Fitting a small binder to a thermonuclease family protein

A surface that mixes oily side chains with charged ones sets a binder two tasks. It must cover the nonpolar groups, and it must replace the hydrogen bonds that polar groups lose when water is pushed aside. The site considered here, on a thermonuclease family protein from Phyllobacteriaceae, is such a surface, with leucines, valines and phenylalanines lying among arginines, mostly on strands and loops. All structures and binding outcomes below are computed, not measured.

The target sequence is: MLFRPVVTSSASFEAMGHTIFVAGTEPVGPDQSCDFAGVAWRCGERARLAFRYWLRGRAPLCQVFSPAERQPVAAACRLGKQDIGAWLVANGWAYARPGGGYEKAEAVARKAKMGVFGPPD

The starting minibinder, 70 residues long, is: MDYEKLSELDGAELLNEYLEAARSGGARERRQVVDVLEVMARKFPEFREFYAEVREAFEKGERVLPVLFQ

Predicted starting complex, target first:
């Protein structure tokens, strides 16, 4: 069990003492509450669980920025050819950071009421 | 570090060797990365294809952290 990362938010995880953020995204705050039609729900916890369950049994590759020793680290991550940041934003489990390349994906997710932009599931 | 000594390392030690060598772009360090990945694939054969993907990415010039979710 030497390679057991821990999903820490909807767009971050801890692996071997390093916290990795999915580049271009902003996590839904882990303690964040959302509102849909006047009904509050714990969307941050739900989004984190969606990311965790989606990653289960998988082995992403994350491109780590050299050589800054600063933490936290933002990395572009993929499963084969699948962009993890794109999946997160398109499903409404993370926000697009300005200039991060997912702004259109977020706009589509909002319009389609995906994840945190729609009703609690 | 030679192949025999790498074979004595556990998974965490091998990952550290990978990260140390992959940080550099030198020819010696490239050879070290390949050796580490081969040892990892041999010691953890259930992840052989994953380590091959890591090697392919490295040879294209990517600096990747392999992350294994269970």
């Amino acid at each position: 069990m030497l390679f057991r990362p821990v999903v820490t938010s909807s767009a971050s995880f801890e692996a071997m003492g390093h916290t990795i953020f999915v580049a271009g995204t902003e996590p839904v705050g882990p303690d964040q509450s959302c509102d849909f039609a006047g009904v509050a729900w714990r969307c941050g916890e739900r989004a984190r669980l969606a990311f965790r369950y989606w990653l289960r049994g998988r082995a992403p590759l994350c491109q780590v920025f050299s050589p800054a020793e600063r933490q936290p680290v933002a990395a572009a991550c993929r499963l084969g050819k699948q962009d993890i940041g794109a999946w997160l934003v398109a499903n409404g489990w993370a926000y697009a950071r300005p200039g991060g390349g997912y702004e259109k994906a977020e706009a589509v997710a909002r319009k389609a009421k995906m994840g945190v932009f729609g009703p609690p599931d | 570090m030679d192949y025999e000594k790498l074979s004595e390392l556990d998974g965490a030690e091998l990952l550290n060797e990978y990260l140390e060598a992959a940080r550099s772009g030198g020819a010696r360090e490239r050879r070290q990365v390949v050796d580490v990945l081969e040892v990892m694939a041999r010691k953890f054969p259930e992840f052989r294809e994953f380590y091959a993907e890591v090697r392919e990415a490295f040879e294209k010039g990517e600096r990747v952290l392999p992350v294994l979710f269970q």

Each design makes a few swaps in the baseline, meaning the best binder so far. Swapped residues always belong to the binder. The first baseline is the starting design, which has no reliable modelled position on the target, so its contacts are unknown.

The first design combines Glu53→Phe in helix 3 with Arg63→Gln, Val67→Trp and Phe69→Tyr in loops near the C terminus. The predicted effect is a looser hold on the target, and the swaps are dropped. This variant cannot be placed with confidence either. It gives up two charges and adds aromatic bulk, but extra nonpolar surface generally pays only when a matching surface receives it.

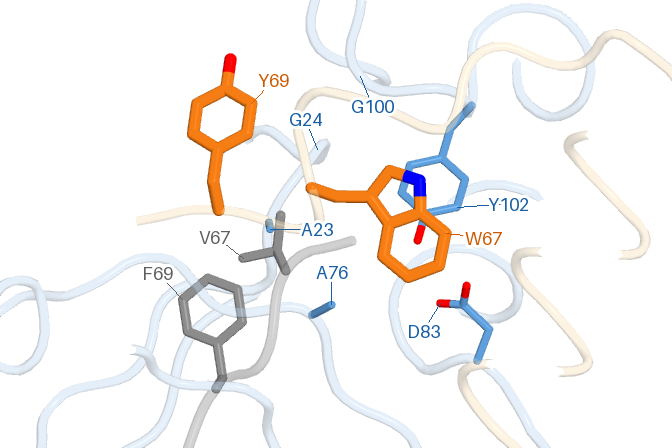
Val67→Trp and Phe69→Tyr near target Ala23, Asp83 and Tyr102, with the old binder laid onto the new pose; old side chains are gray, new ones orange and target residues blue. The close-ups each come from a single predicted structure, whose polar contacts are dashed; the text counts only contacts that most of the models share.

The next design tries Ala12→Lys in helix 1, Glu53→Asp in helix 3, Pro66→Ile in the binder's strand and Phe69→Tyr in the terminal loop. The prediction is reduced binding, so the baseline stands. No dependable arrangement emerges whose contacts could explain the loss.

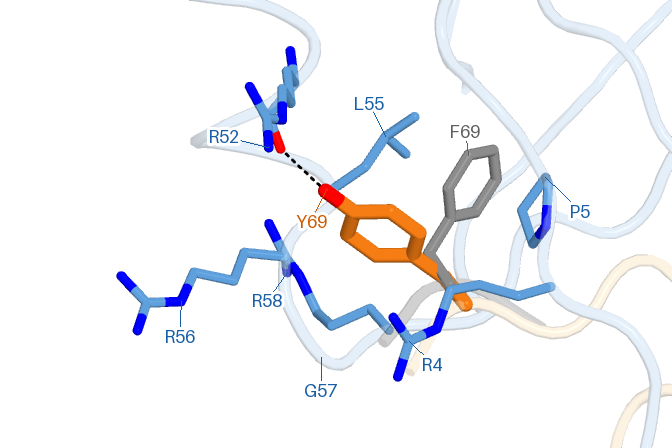
Phe69→Tyr with target Arg4, Pro5, Leu55 and Arg58.

Tyr51→Met and Glu53→Thr in helix 3 come together with Leu65→Gln in the strand and Phe69→Glu in the terminal loop. Computed against the baseline, the outcome is negative for binding, and the set is discarded. The binder's position remains uncertain. Making two nonpolar residues near the C terminus polar may remove useful surface, though no single swap can be blamed.

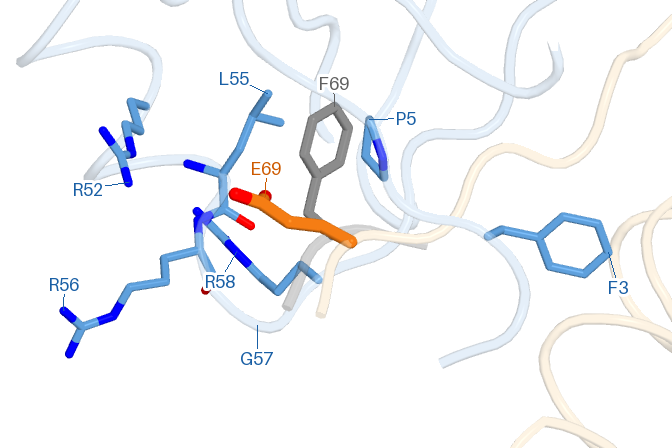
Phe69→Glu with target Phe3, Pro5, Arg52 and Leu55.

Another design pairs Pro66→Leu in the strand with Leu68→Thr in the loop after it. In predicted binding, the advantage goes to the baseline. One swap frees the backbone from proline's ring and the other makes a side chain smaller and more polar, but with no trustworthy complex neither can be tied to the result.

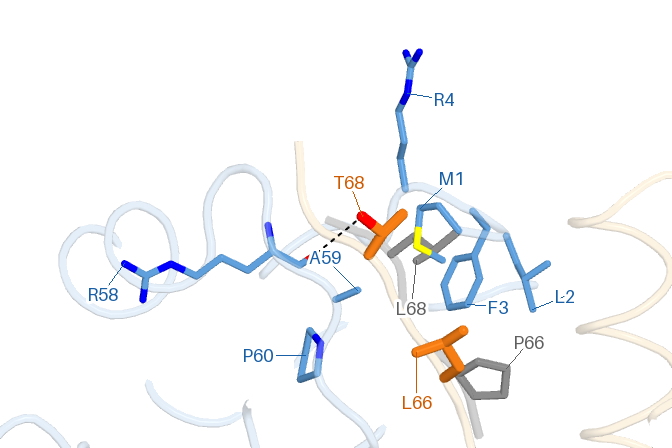
Pro66→Leu and Leu68→Thr with target Met1, Leu2, Ala59 and Pro60.

Ala12→Phe in helix 1 and Val64→Ile in the strand both enlarge nonpolar side chains. The change is predicted to hurt binding and is not kept. The binder again finds no definite place, leaving the cause open.

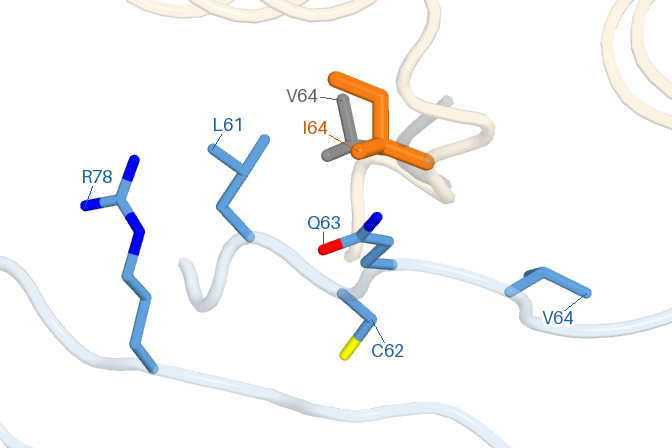
Val64→Ile with target Leu61, Cys62, Gln63 and Arg78.

Within helix 3, Tyr51→Phe removes a hydroxyl and Val54→Glu adds a negative charge. The modelled hold is looser than the baseline's, and the pair is set aside. There are no reliable contacts to interpret.

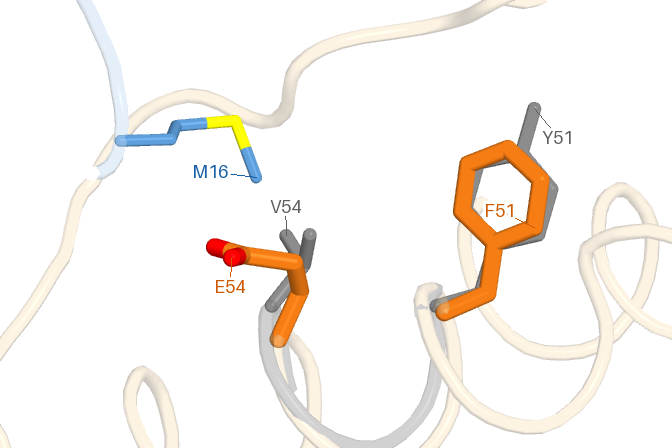
Tyr51→Phe and Val54→Glu near target Met16, with the old binder laid onto the new pose.

In the same helix, Glu53→Arg reverses a charge and Ala57→Ser adds a hydroxyl. The prediction calls for weaker binding, and the baseline is unchanged. The placement is still unresolved, so repulsion from the target's arginines is only a conjecture, and it would not explain the other losses involving position 53.

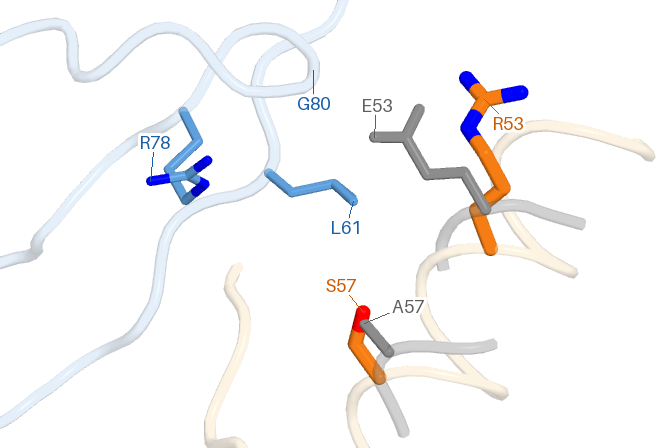
Glu53→Arg and Ala57→Ser with target Leu61, Arg78 and Gly80.

The next design joins Leu9→Ser in helix 1 and Val39→Ala in helix 2 to Val67→Ile and Gln70→Ala in the terminal loop. The computed outcome is strongly positive for binding, and all four swaps enter the baseline.

The binder now has a well-defined position. Its Ile67 rests against target Pro5, Phe13, Pro60 and Cys62 and forms a backbone hydrogen bond with that Pro60. Binder Ala70 makes another with target Gly57, while binder Ser9 and Ala39 have no consistent contact. A plausible reading is that the C-terminal segment now covers a nonpolar patch while satisfying backbone groups beside it. The helix swaps could contribute indirectly, so the credit belongs to the set.

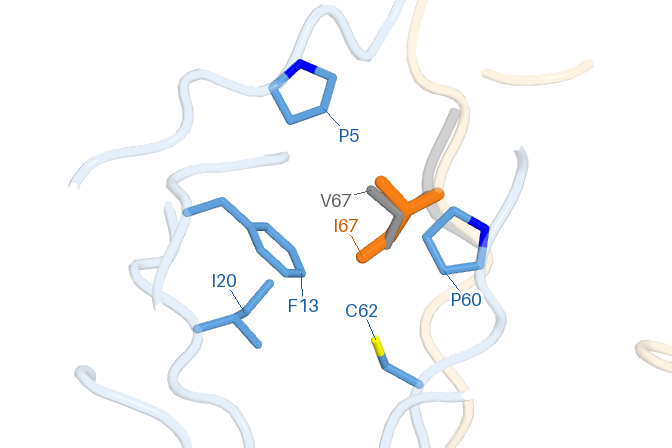
Val67→Ile with target Pro5, Phe13, Ile20, Pro60 and Cys62.

Arg63→Lys and Val64→Ile are conservative swaps where a loop enters the strand. Binder Arg63 lies against target Val64, pairs with its backbone, and hydrogen bonds to the backbone of target Ser66. Binder Val64 touches target Leu61. Here the predicted advantage goes to the variant, which becomes the baseline.

Lys63 keeps only the backbone bond to target Val64, and Ile64 brushes target Leu61 through Val64 and Pro67. In binder helix 1, Ala12 gains contact with target Met16, Leu15 meets target Met1, and Glu13 forms a salt bridge with target Arg70. Binder Glu62 leaves target Gln63. The gain may therefore owe more to how the whole binder settles than to the new side chains' own contacts. Val64→Ile also appeared in an earlier losing pair, a reminder that a grouped result is no verdict on each member.

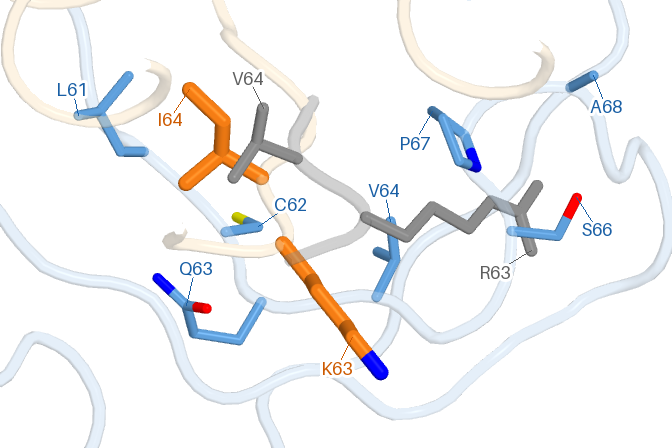
Arg63→Lys and Val64→Ile with target Leu61 through Val64, Ser66 and Pro67.

Phe47→Arg alters the loop before helix 3, and Pro66→Val alters the strand. Phe47 has no lasting contact, whereas Pro66 touches target Met1 and Leu61 and shares a backbone hydrogen bond with target Leu2. The change is expected to help binding, and both swaps are carried forward.

The binder shifts. Arg47 reaches target Ala59, and Val66 only grazes target Pro60 and Leu61. Binder Asn16, Glu62 and Leu68 gain contacts with target Met16, Gln63 and Ala59 respectively, while binder Glu8 leaves target Phe3 and binder Ala12 leaves target Met1 and Met16. The design appears to trade contact with the target's N terminus for a better fit around target Ala59, though which swap drives this is unknown.

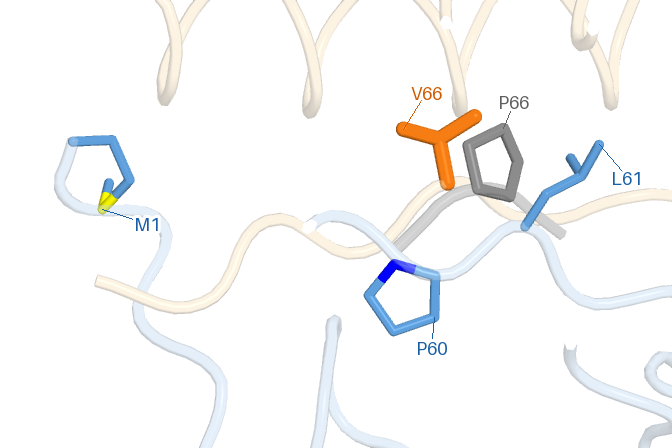
Pro66→Val with target Met1, Pro60 and Leu61.

Ser9→Leu and Asn16→Ile in helix 1 are next combined with the loop swaps Lys63→Met and Leu68→Trp. In the baseline, Ser9 skims target Phe3, Asn16 meets target Met16, and Leu68 covers target Ala59. Lys63 pairs with the backbone of target Val64 and touches that residue and target Pro67. The predicted hold is far looser, and the design is rejected. The binder loses its defined position. Added bulk may crowd the interface, or the lost polar groups may matter, but the four effects cannot be separated.

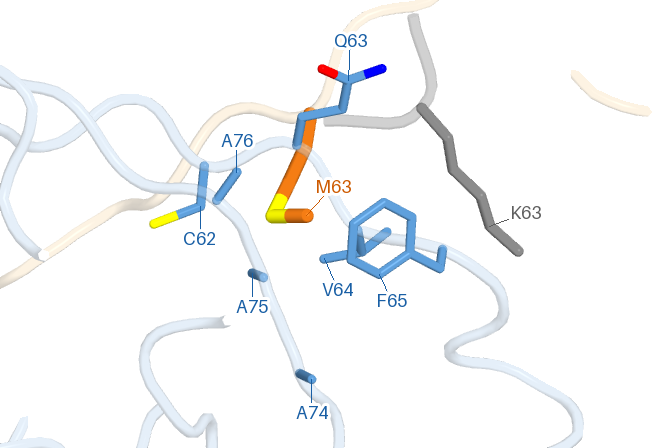
Lys63→Met near target Gln63, Val64 and Phe65, with the variant laid onto the earlier design's pose.

Asn16→Leu and Arg47→Leu replace the helix 1 residue touching target Met16 and the loop residue touching target Ala59. The prediction is sharply reduced binding, so neither is kept. No reliable placement survives. Leucine might seem a natural partner for methionine or alanine, but a residue beside a nonpolar group can still face water or support its own fold, and one of these polar residues may do so.

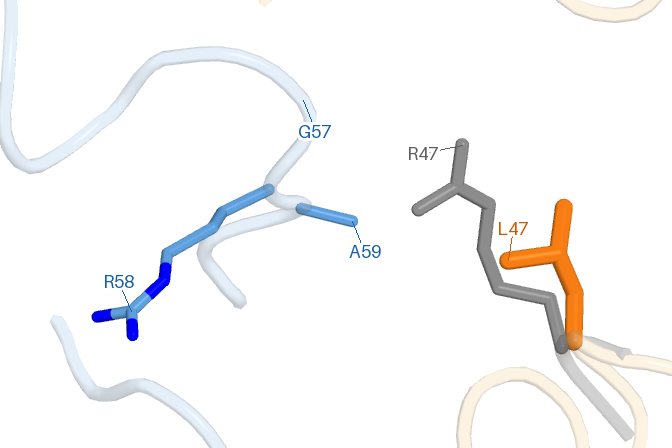
Arg47→Leu near target Gly57, Arg58 and Ala59, with the variant laid onto the earlier design's pose.

Leu65→Ile in the strand is paired with Ile67→Tyr in the terminal loop. Leu65 touches target Met16 and Val64 and pairs with the backbone of target Cys62. Ile67 now lies against target Pro5, Phe13, Ala15 and Cys62, still bonded to the backbone of target Pro60. The computed outcome is about flat for binding, and the baseline stays.

Both backbone bonds persist. Ile65 keeps target Val64 but loses target Met16, and Tyr67 adds target Ile20 to the earlier contacts. The loss and gain may cancel, or side-chain size may matter little here while the backbone pairing holds.

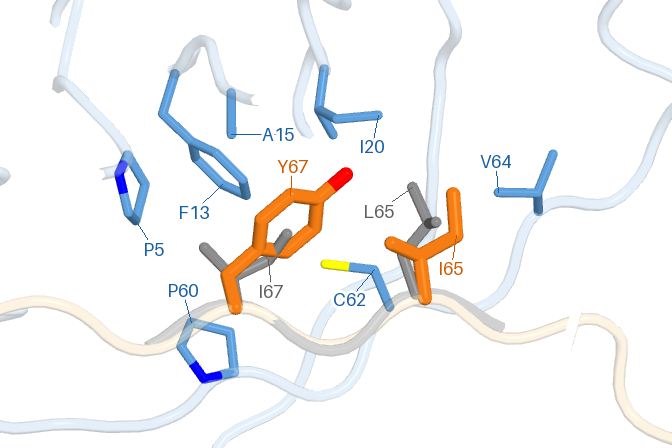
Leu65→Ile and Ile67→Tyr with target Pro5, Phe13, Ile20, Cys62 and Val64.

Another design takes Leu65→Ile with Ile67→Leu, Asn16→Tyr and Glu53→His. Leu65 and Ile67 start with the same baseline contacts, Asn16 touches target Met16, and Glu53 leans from helix 3 onto target Leu61. The baseline keeps a large predicted advantage, and the variant cannot be confidently placed. Since Ile65 was tolerated beside Tyr67, suspicion falls more on the other three swaps or on the combination.

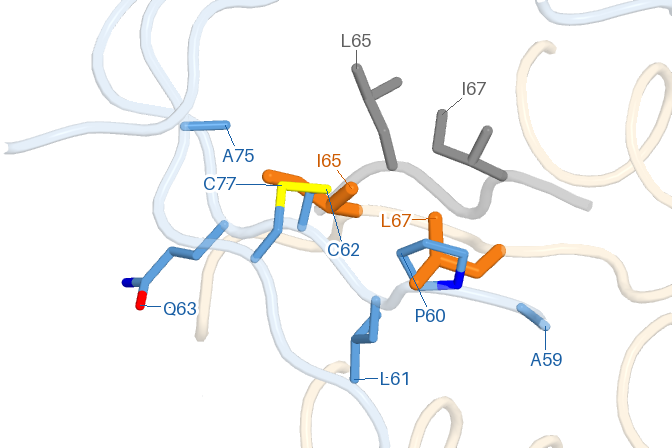
Leu65→Ile and Ile67→Leu near target Ala59 through Gln63, with the variant laid onto the earlier design's pose.

Ser9→Leu and Ile64→Phe enlarge a helix 1 residue that lightly touches target Phe3 and a strand residue seated against target Leu61 and Cys62. The change is predicted to hurt binding greatly and is dropped. The binder's position becomes uncertain. A rigid ring may not fit where valine and isoleucine do. Alternatively, leucine may be unfavorable at position 9, since no design carrying it has a defined placement.

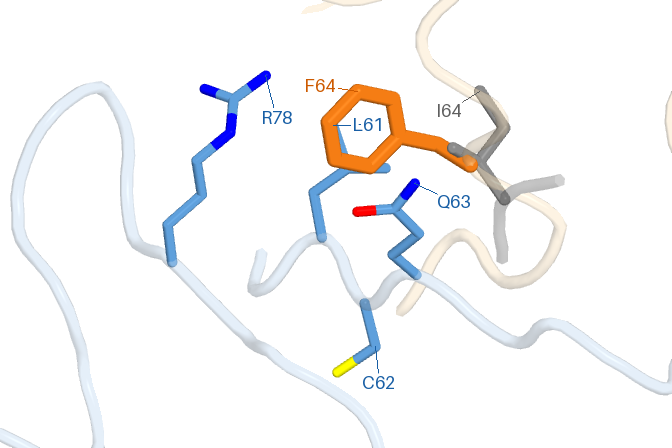
Ile64→Phe with target Leu61, Cys62, Gln63 and Arg78.

Phe44→Asn and Ile67→Ala shrink two loop residues. Phe44 makes no regular contact, while Ile67 covers target Pro5, Phe13, Ala15 and Cys62. The modelled hold is tighter, and both swaps join the baseline.

Asn44 likewise has no regular contact. Ala67 retains target Pro5 and Phe13 and the backbone bond to target Pro60. Binder Glu17, Val54 and Leu65 gain contacts with target Met16, Leu61 and Cys62 respectively, although a salt bridge between binder Glu62 and target Arg78 is lost. The small side chain may let neighboring parts settle closer. Yet tyrosine was tolerated at position 67, so simple crowding is an incomplete explanation, and Asn44 may act through the binder's fold.

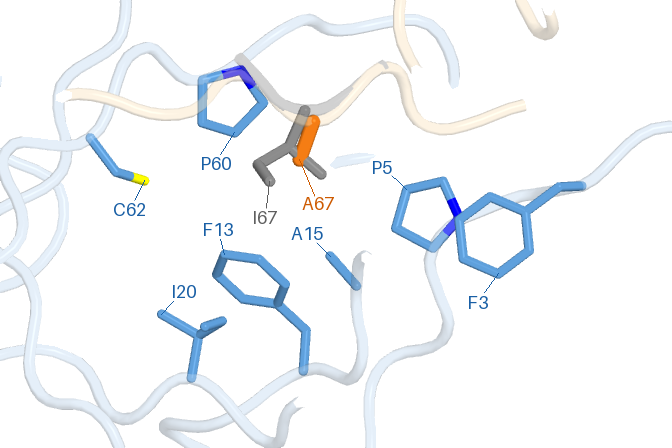
Ile67→Ala with target Pro5, Phe13, Ala15, Pro60 and Cys62.

This design is the best overall, with a confidently modelled interface and far better predicted binding than the start. It carries Leu9→Ser, Val39→Ala, Phe44→Asn, Phe47→Arg, Arg63→Lys, Val64→Ile, Pro66→Val, Val67→Ala and Gln70→Ala.

Its sequence is: MDYEKLSESDGAELLNEYLEAARSGGARERRQVVDVLEAMARKNPERREFYAEVREAFEKGEKILVALFA

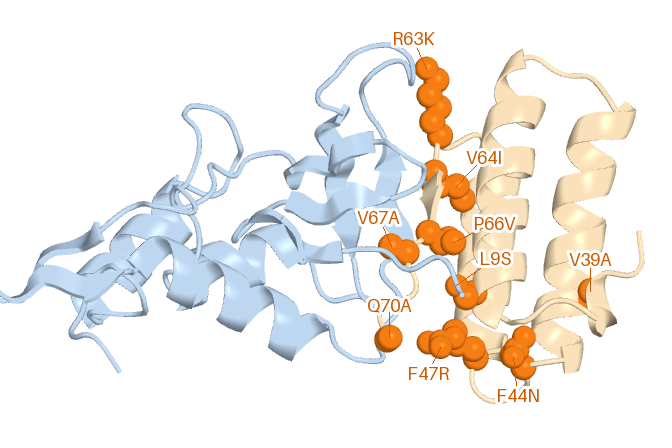
The whole final complex, with the target pale blue, the binder pale orange and side chains that differ from the start as orange spheres.

The predictions favor a binder whose C-terminal segment pairs with the target's backbone. Binder Lys63, Leu65 and Ala67 bond to target Val64, Cys62 and Pro60 respectively, binder Phe69 to target Gly57 and Arg58, and binder Ala70 to target Gly57. Nonpolar side chains flank these bonds. Medium aliphatic residues suit binder position 64, against target Leu61, and position 65, against target Ile20, Cys62 and Val64. Alanine suffices at binder position 67. Binder Leu68 covers target Ala59, and binder Phe69 sits among target Pro5, Val7, Phe13, Leu55 and Pro60.

The rest of the binder supports this segment. Its Phe50, Glu53 and Val54 gather around target Leu61, with Glu53 also forming a salt bridge to target Arg78. Polar residues serve elsewhere: binder Ser9 beside target Leu2, binder Glu13, Asn16 and Glu17 around target Met16, and binder Arg47 beside target Ala59. The predictions disfavor designs with large nonpolar residues at binder positions 9 and 16, leucine at 47, aromatic rings at 64 or 68, or replacements for Glu53 or Phe69, although each warning rests on swaps made in groups. Overall, they favor backbone pairing and well-fitted side chains over added hydrophobic bulk.